# Side-chain substitutions in a minibinder against NADH-quinone oxidoreductase subunit C

Target, bacterial NADH-quinone oxidoreductase subunit C: MDPEGLVNKIKKKLPEAVVGTARFRGETTVQIRLEDILPVCRFLRDEPDCAFDYLVDLCGVDHLPREPRFEVVYHLRSMKTKDLLRLKVSVPGSSPRISSVFSVWKAADWMEREVFDLFGITFEDHPDLRRILLTPEWEGYPLRKDYPLRGKEETP

Starting binder, 68 residues: DEELRRIVRGYTRSELLRMIRSIHRVLDELEARGVGRELARHLSETLPIVKRMFRIFLEERREEAAAQ

Here is the predicted structure of the unmutated complex.
Amino acid sequence: MDPEGLVNKIKKKLPEAVVGTARFRGETTVQIRLEDILPVCRFLRDEPDCAFDYLVDLCGVDHLPREPRFEVVYHLRSMKTKDLLRLKVSVPGSSPRISSVFSVWKAADWMEREVFDLFGITFEDHPDLRRILLTPEWEGYPLRKDYPLRGKEETP
Amino acid sequence: DEELRRIVRGYTRSELLRMIRSIHRVLDELEARGVGRELARHLSETLPIVKRMFRIFLEERREEAAAQ
Repeated sequence: MDPEGLVNKIKKKLPEAVVGTARFRGETTVQIRLEDILPVCRFLRDEPDCAFDYLVDLCGVDHLPREPRFEVVYHLRSMKTKDLLRLKVSVPGSSPRISSVFSVWKAADWMEREVFDLFGITFEDHPDLRRILLTPEWEGYPLRKDYPLRGKEETP
Repeated sequence: DEELRRIVRGYTRSELLRMIRSIHRVLDELEARGVGRELARHLSETLPIVKRMFRIFLEERREEAAAQ
């Protein structure tokens, strides 16, 4: 499916979900409204002409000093159509929270835990959101641009 | 190795692989920024343990397949 057709399908199903689009070197990027990421992902997996059944990667970005500070980036592939799609969702710096997409792709389980552990972005309705590398007692998130916090060095 | 084998049974393949990747990524970032030396030391000591856990995981999966 061409990129314009894909974006239009998303807009038709979820009219306010698409905040922006971009295309670079043949890769389409769609910016999705924070509250719509889960229903968009569900649509992209289930729609027969899209069939994005493979979550290739899920990662966080810290854009400090910009607000919204955080971004969650999804790399999707359809094994049926061979299409690639990147989704981006801006997340506020205060109380950063986003819906889990574990219910769409089980591969999101650990990817979301990795982002939580390293950036401190909470994934709502994740079945077991806990740190992977650091102990629960560890203060701070090592991939945040302001890590470590002033006057503290955390131990595991 | 029996203690590690018991611990490994609580993990999936993808969990162990992502853990190894995450440790490398964090170590690289901490080094590039010149911060978090205590965390970097801890993760450098943890990495070989997780790699050993992954090897044990693979051995157990081979043993299970051979028994079936």

All structures and binding outcomes here were computed, and none was checked by experiment.

In the starting model, the binder's helix 2 ran from target W110, past the acidic pair D57 and E114, and across a nonpolar surface formed by target L118, L133, P142 and L143. The binder's following loop and helix 3 reached target loop residues W138, Y147, P148 and E153. Each variant was built on the incumbent, the best design at that point, and compared with it.

## 1. L30W

L30W was predicted to reduce affinity sharply relative to the starting design. L30, on helix 2, had rested against target Y147, and the tryptophan variant could not be placed reliably on the target. The indole was probably too large for a space that suited leucine.

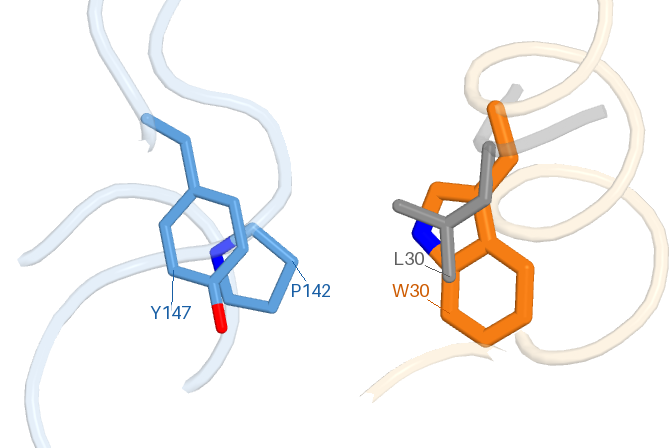
L30W beside target P142 and Y147, with the old side chain in gray, the new one in orange and target residues in blue. Each close-up shows one of several predicted models, with close polar atoms joined by dashes; the text goes by what most predictions agree on, which may be fewer bonds.

## 2. R18Y

The computed verdict on R18Y was that it destabilized binding. From helix 2, R18 had formed salt bridges with target D57 and E114 while lying against W110 and M111. No dependable complex emerged with tyrosine, which offers a ring for packing but no positive charge for the acidic pair.

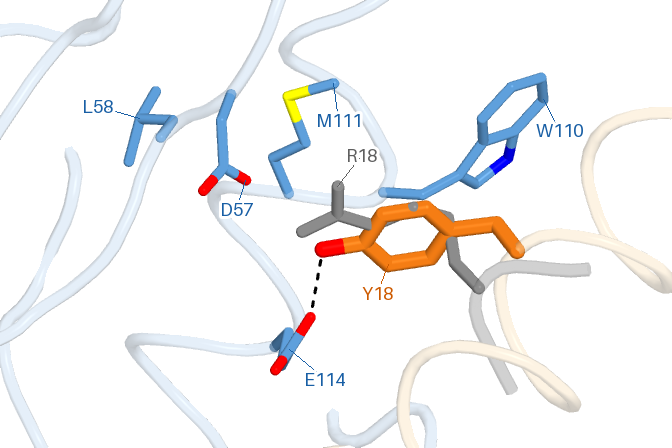
R18Y with target D57, W110, M111 and E114.

## 3. R25I

The complex bearing R25I was predicted to be looser than the incumbent's. R25, on helix 2, had leaned on target L143, and the variant's binding mode was uncertain. Although isoleucine is a natural partner for leucine, its short, branched side chain may have lacked arginine's reach.

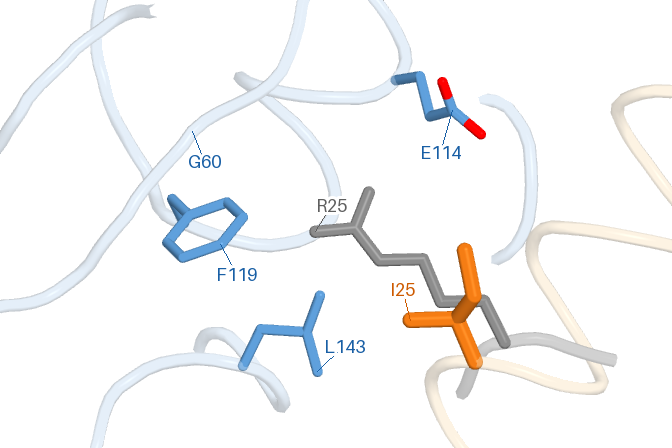
R25I with target G60, E114, F119 and L143.

## 4. E15Q

E15Q produced tighter predicted binding and became the incumbent. This helix 2 position lay against target W110 both before and after, so the contacts alone did not explain the gain. Glutamine keeps glutamate's shape without its charge, which may have helped at a site containing target D57 and E114.

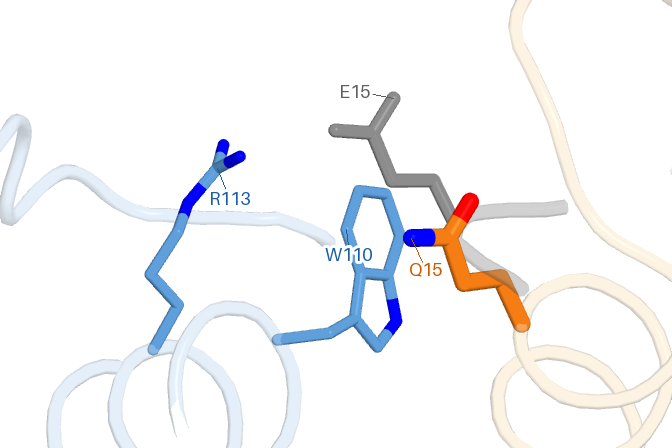
E15Q beside target W110 and R113.

## 5. Q15Y

Q15Y was a large predicted setback. Glutamine had contacted target W110, whereas tyrosine left the binder without a well-defined placement. A neighboring tryptophan does not guarantee aromatic stacking, and the larger side chain may simply not have fitted.

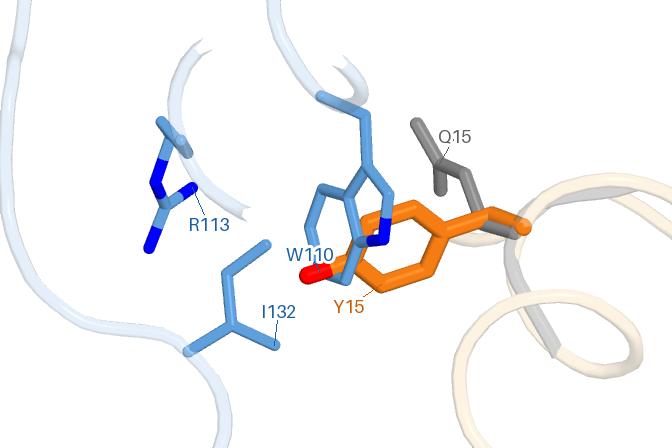
Q15Y, laid onto the earlier design's pose, with target W110, R113 and I132.

## 6. I23L

I23L made the design a much looser binder in the prediction. I23, on helix 2, had touched target L133, and no trustworthy arrangement was found for the variant. The two isomers differ in where they branch, which suggested that shape mattered here as well as hydrophobicity.

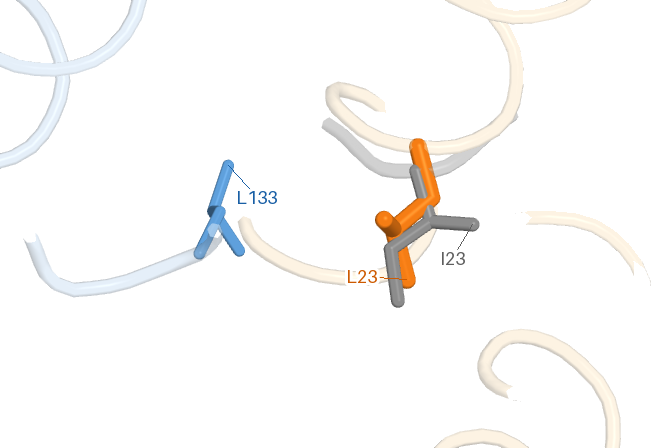
I23L beside target L133.

## 7. R18K

R18K was predicted to reduce affinity greatly. Arginine had bridged target D57 and E114 and contacted M111, while the lysine complex was too uncertain to interpret. Together with R18Y, this suggested a need for the guanidinium group itself, which can share hydrogen bonds between carboxylates more readily than lysine's amine.

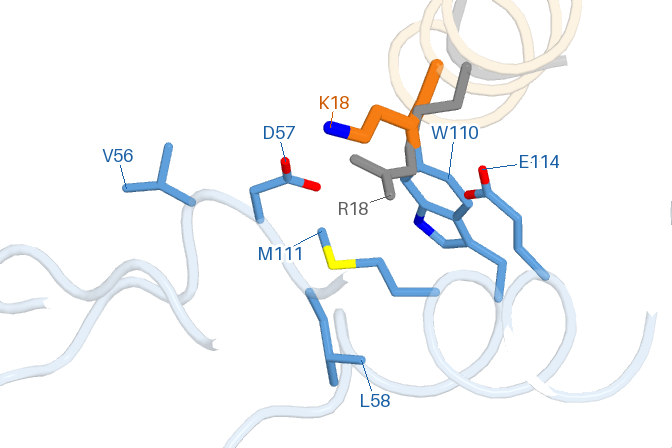
R18K with target D57, W110, M111 and E114.

## 8. V35M and R37M

V35M with R37M was computed to be strongly destabilizing for binding. V35, in the loop after helix 2, had sat against target P148, and R37, on helix 3, had only grazed target E153. The variant had no clear docking geometry. Losing either the compact valine or a positive charge could have hurt, and the two effects were not separated.

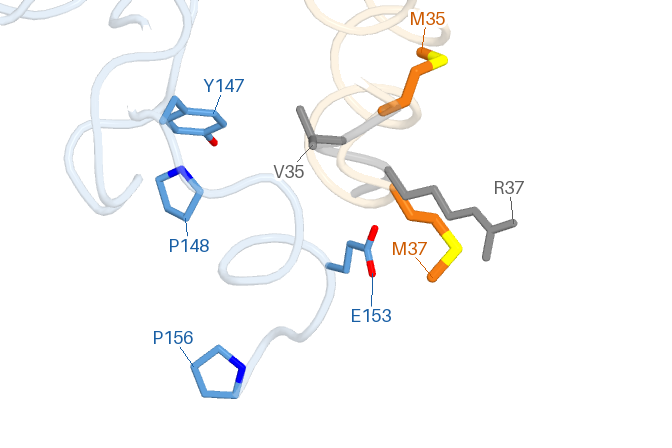
V35M and R37M with target Y147, P148, E153 and P156.

## 9. Y11F and M19G

With Y11F and M19G, the modelled complex was far looser. Binder Y11, in a loop, and M19, on helix 2, had both contacted target W110, and the variant could not be positioned with confidence. Glycine removes side-chain packing and tends to weaken helices, while phenylalanine removes a hydroxyl. Neither was tested alone, so the loss belonged to the pair.

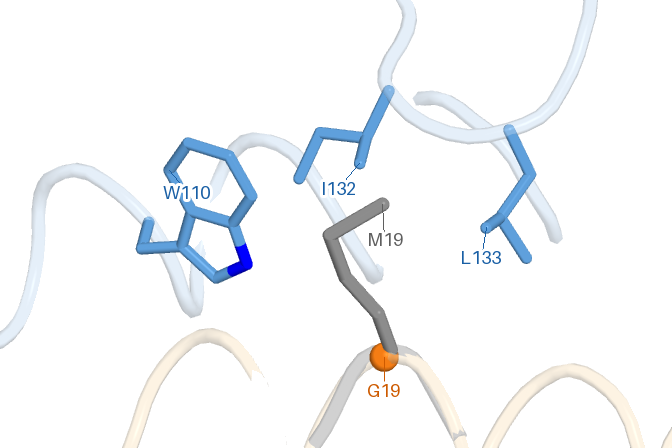
M19G, laid onto the earlier design's pose, with target W110, I132 and L133.

## 10. E29V and E38K

E29V and E38K together produced tighter predicted binding, and both were carried forward. On helix 2, V29 kept the contact with target L143, now through a wholly nonpolar side chain. On helix 3, E38 had lain against target W138 with its charge close to target E153. K38 instead contacted target E154 and formed a backbone hydrogen bond with it, and binder R33 gained packing against target K145.

Relief of charge repulsion and a better match to the target leucine were both plausible, but neither substitution could be credited alone.

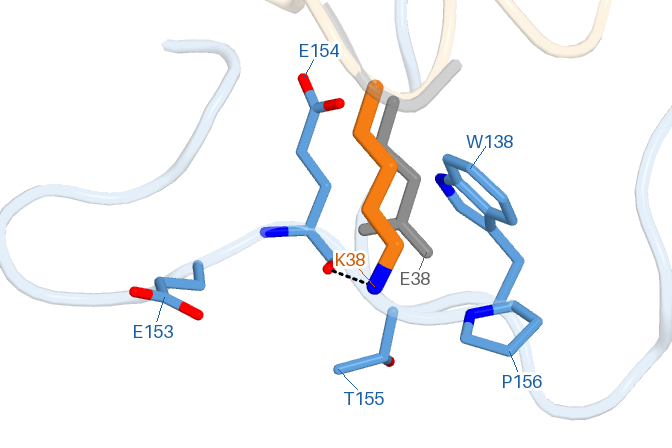
E38K with target W138, E153 and E154.

## 11. T46K

T46K was a predicted improvement and joined the incumbent. T46, on helix 3, had made no lasting contact, whereas K46 reached target L133. Binder R18 also gained packing against target E114. Lysine's long aliphatic stem probably spanned a gap that threonine could not.

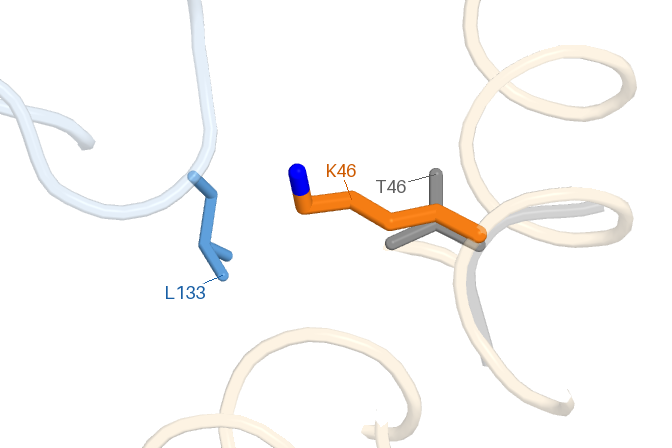
T46K beside target L133.

## 12. R33I

R33I was expected to make the design a far looser binder. R33, on helix 2, had hydrogen-bonded to the backbone of target R144 and lain along K145. The variant yielded no reliable complex, plausibly because an isoleucine side chain cannot donate a hydrogen bond to that loop.

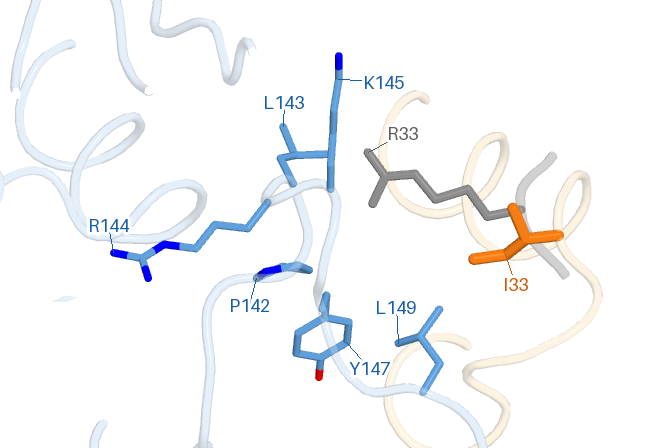
R33I with target R144, K145, Y147 and their neighbors.

## 13. L30K

L30K was predicted to reduce affinity substantially. Leucine's contact with target Y147 disappeared, and K30 found no steady partner. Binder R33 lost its hydrogen bond to the target R144 backbone, V35 left target P148, and K38 lost its backbone hydrogen bond to target E154.

New contacts did not compensate: binder R33 met target L149, K38 met target W138, and H42 hydrogen-bonded to the target L133 backbone. With L30W, this suggested that position 30 needed a medium-sized nonpolar residue to keep its neighbors seated.

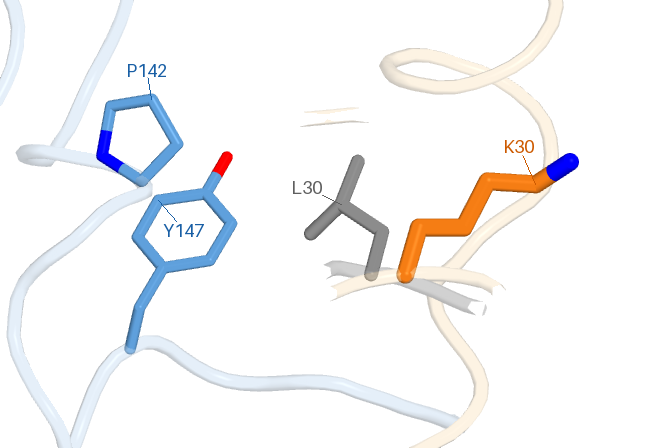
L30K beside target P142 and Y147.

## 14. K46L

The predicted effect of K46L was to destabilize binding. Lysine had packed against target L133, which leucine only brushed. Binder R18 also lost its packing against target E114, and K38 its backbone hydrogen bond to target E154. As with threonine, the missing feature may have been length or positive charge, since greater hydrophobicity did not help.

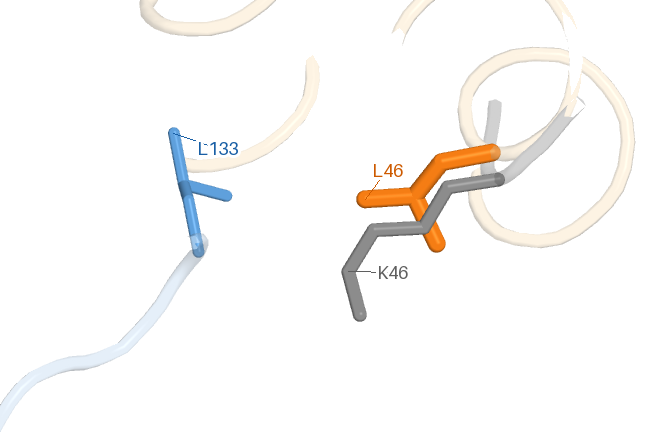
K46L beside target L133.

## 15. V35I and K38E

The complex bearing V35I and K38E was computed to be looser. I35 kept the contact with target P148 and added Y147. K38 had formed a salt bridge with target E153, along with packing and a backbone hydrogen bond at E154, while E38 contacted only target W138. The charge reversal was a plausible cause, consistent with variant 10, but position 38 again did not change alone.

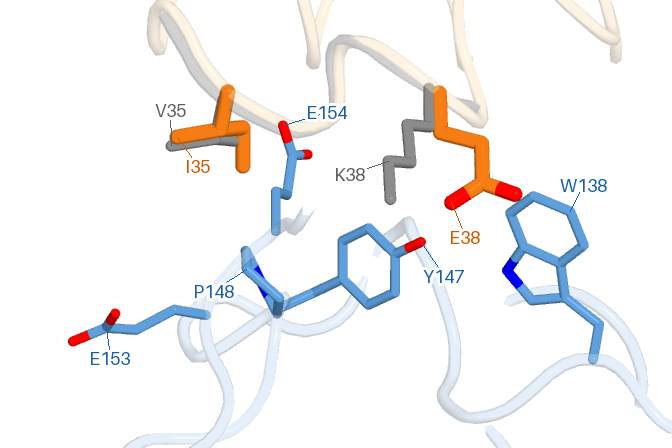
K38E and V35I with target W138, Y147, P148, E153 and E154.

## 16. Q15R

Q15R produced much looser predicted binding. Glutamine had rested on target W110, and the arginine variant's placement was unresolved. Repulsion from nearby target R113 was possible, though size would also account for the tyrosine result. Of the residues tried here, the neutral, medium-length glutamine fared best.

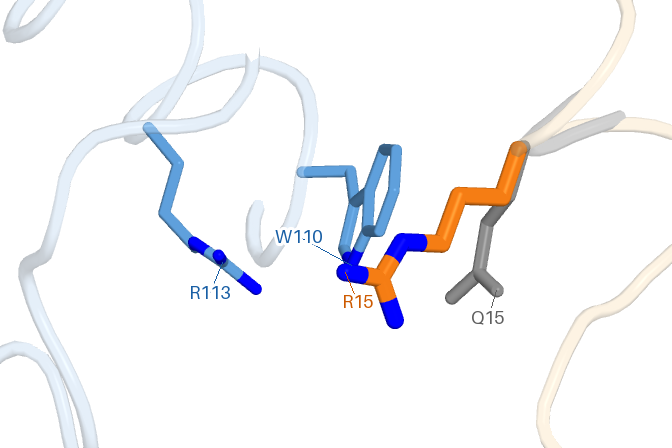
Q15R, laid onto the earlier design's pose, with target W110 and R113.

## 17. H42Y

H42Y was predicted to be an improvement and was kept. H42, on helix 3, had lacked a persistent contact, whereas Y42 settled against target L134 and W138. Binder K38 also gained a backbone hydrogen bond to target E153. The larger ring probably covered nonpolar surface that histidine had left unused.

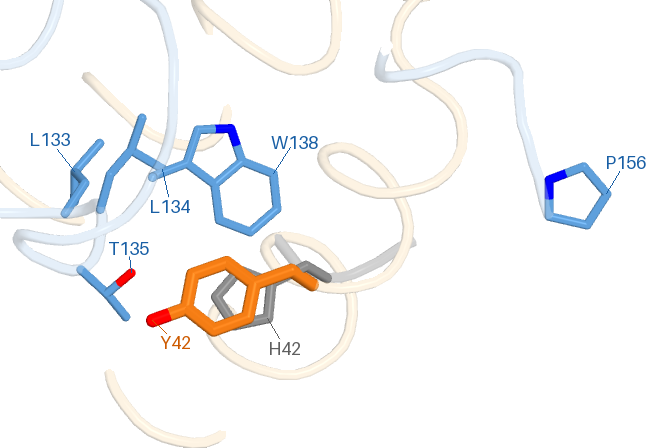
H42Y with target L133, L134, T135, W138 and P156.

## 18. A40R

A40R left the binder neither tighter nor looser in the prediction, and the incumbent stayed. Neither residue at this helix 3 position made a stable contact with the target, which probably explained the tolerance. Binder R18 lost its packing against target W110 without an evident cost.

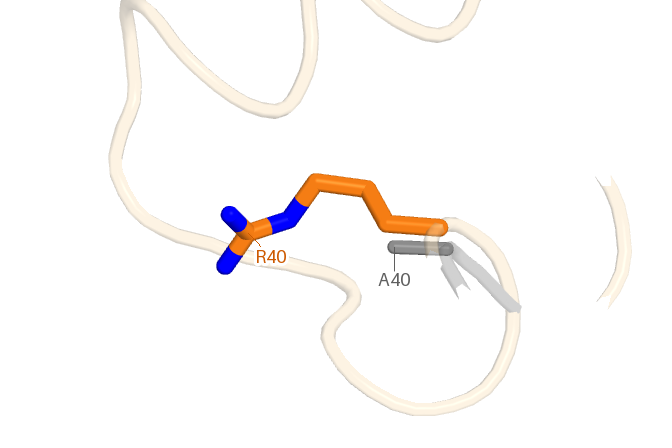
A40R, with no target residue close enough to be drawn.

## Final design

The best design came from variant 17 and carried E15Q, E29V, E38K, H42Y and T46K. Its predicted binding was far better than that of the starting design, and its interface was modelled with confidence.

Final sequence: DEELRRIVRGYTRSQLLRMIRSIHRVLDVLEARGVGRKLARYLSEKLPIVKRMFRIFLEERREEAAAQ

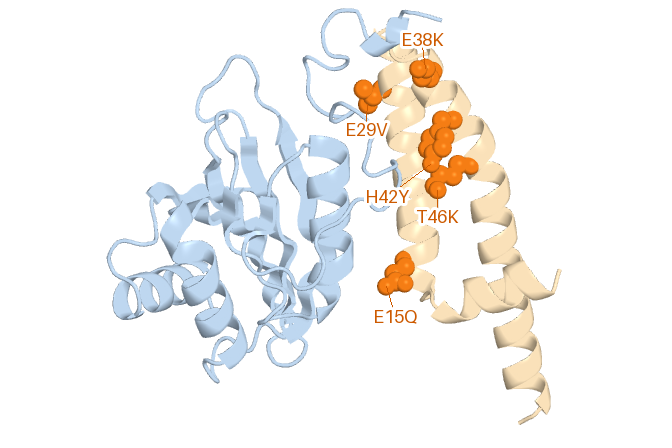
The final complex, with the target in pale blue, the binder in pale orange and side chains that differ from the start as orange spheres.

## What the predictions favored

On helix 2, the predictions favored arginine at two polar anchors. Binder R18 bridged target D57 and E114, supported in the final model by salt bridges from binder R21 and a hydrogen bond from S22 to target E114. Binder R33 held the backbone of target R144, K145 and Y147.

Around these anchors, closely fitted packing was preferred. Binder Y11, M19 and a neutral Q15 gathered around target W110. I23 met target L133, while R25, V26 and V29 covered target L143. L30 and V35 sat against target Y147 and P148, respectively.

On helix 3, the favored design set L39 and an aromatic Y42 against target L134 and W138, with a long K46 reaching target L133. Lysine at 38 appeared to suit target E153 and E154, although that evidence came only from paired substitutions.

The predictions argued against replacing either anchoring arginine, enlarging position 15, putting bulk or charge at 30, shifting the branch at 23, or using shorter, uncharged side chains at 25 and 46. Even conservative exchanges such as R18K and I23L were costly within the established interface. The gains came from variants that replaced acidic residues or extended helix 3 side chains toward nearby nonpolar surface.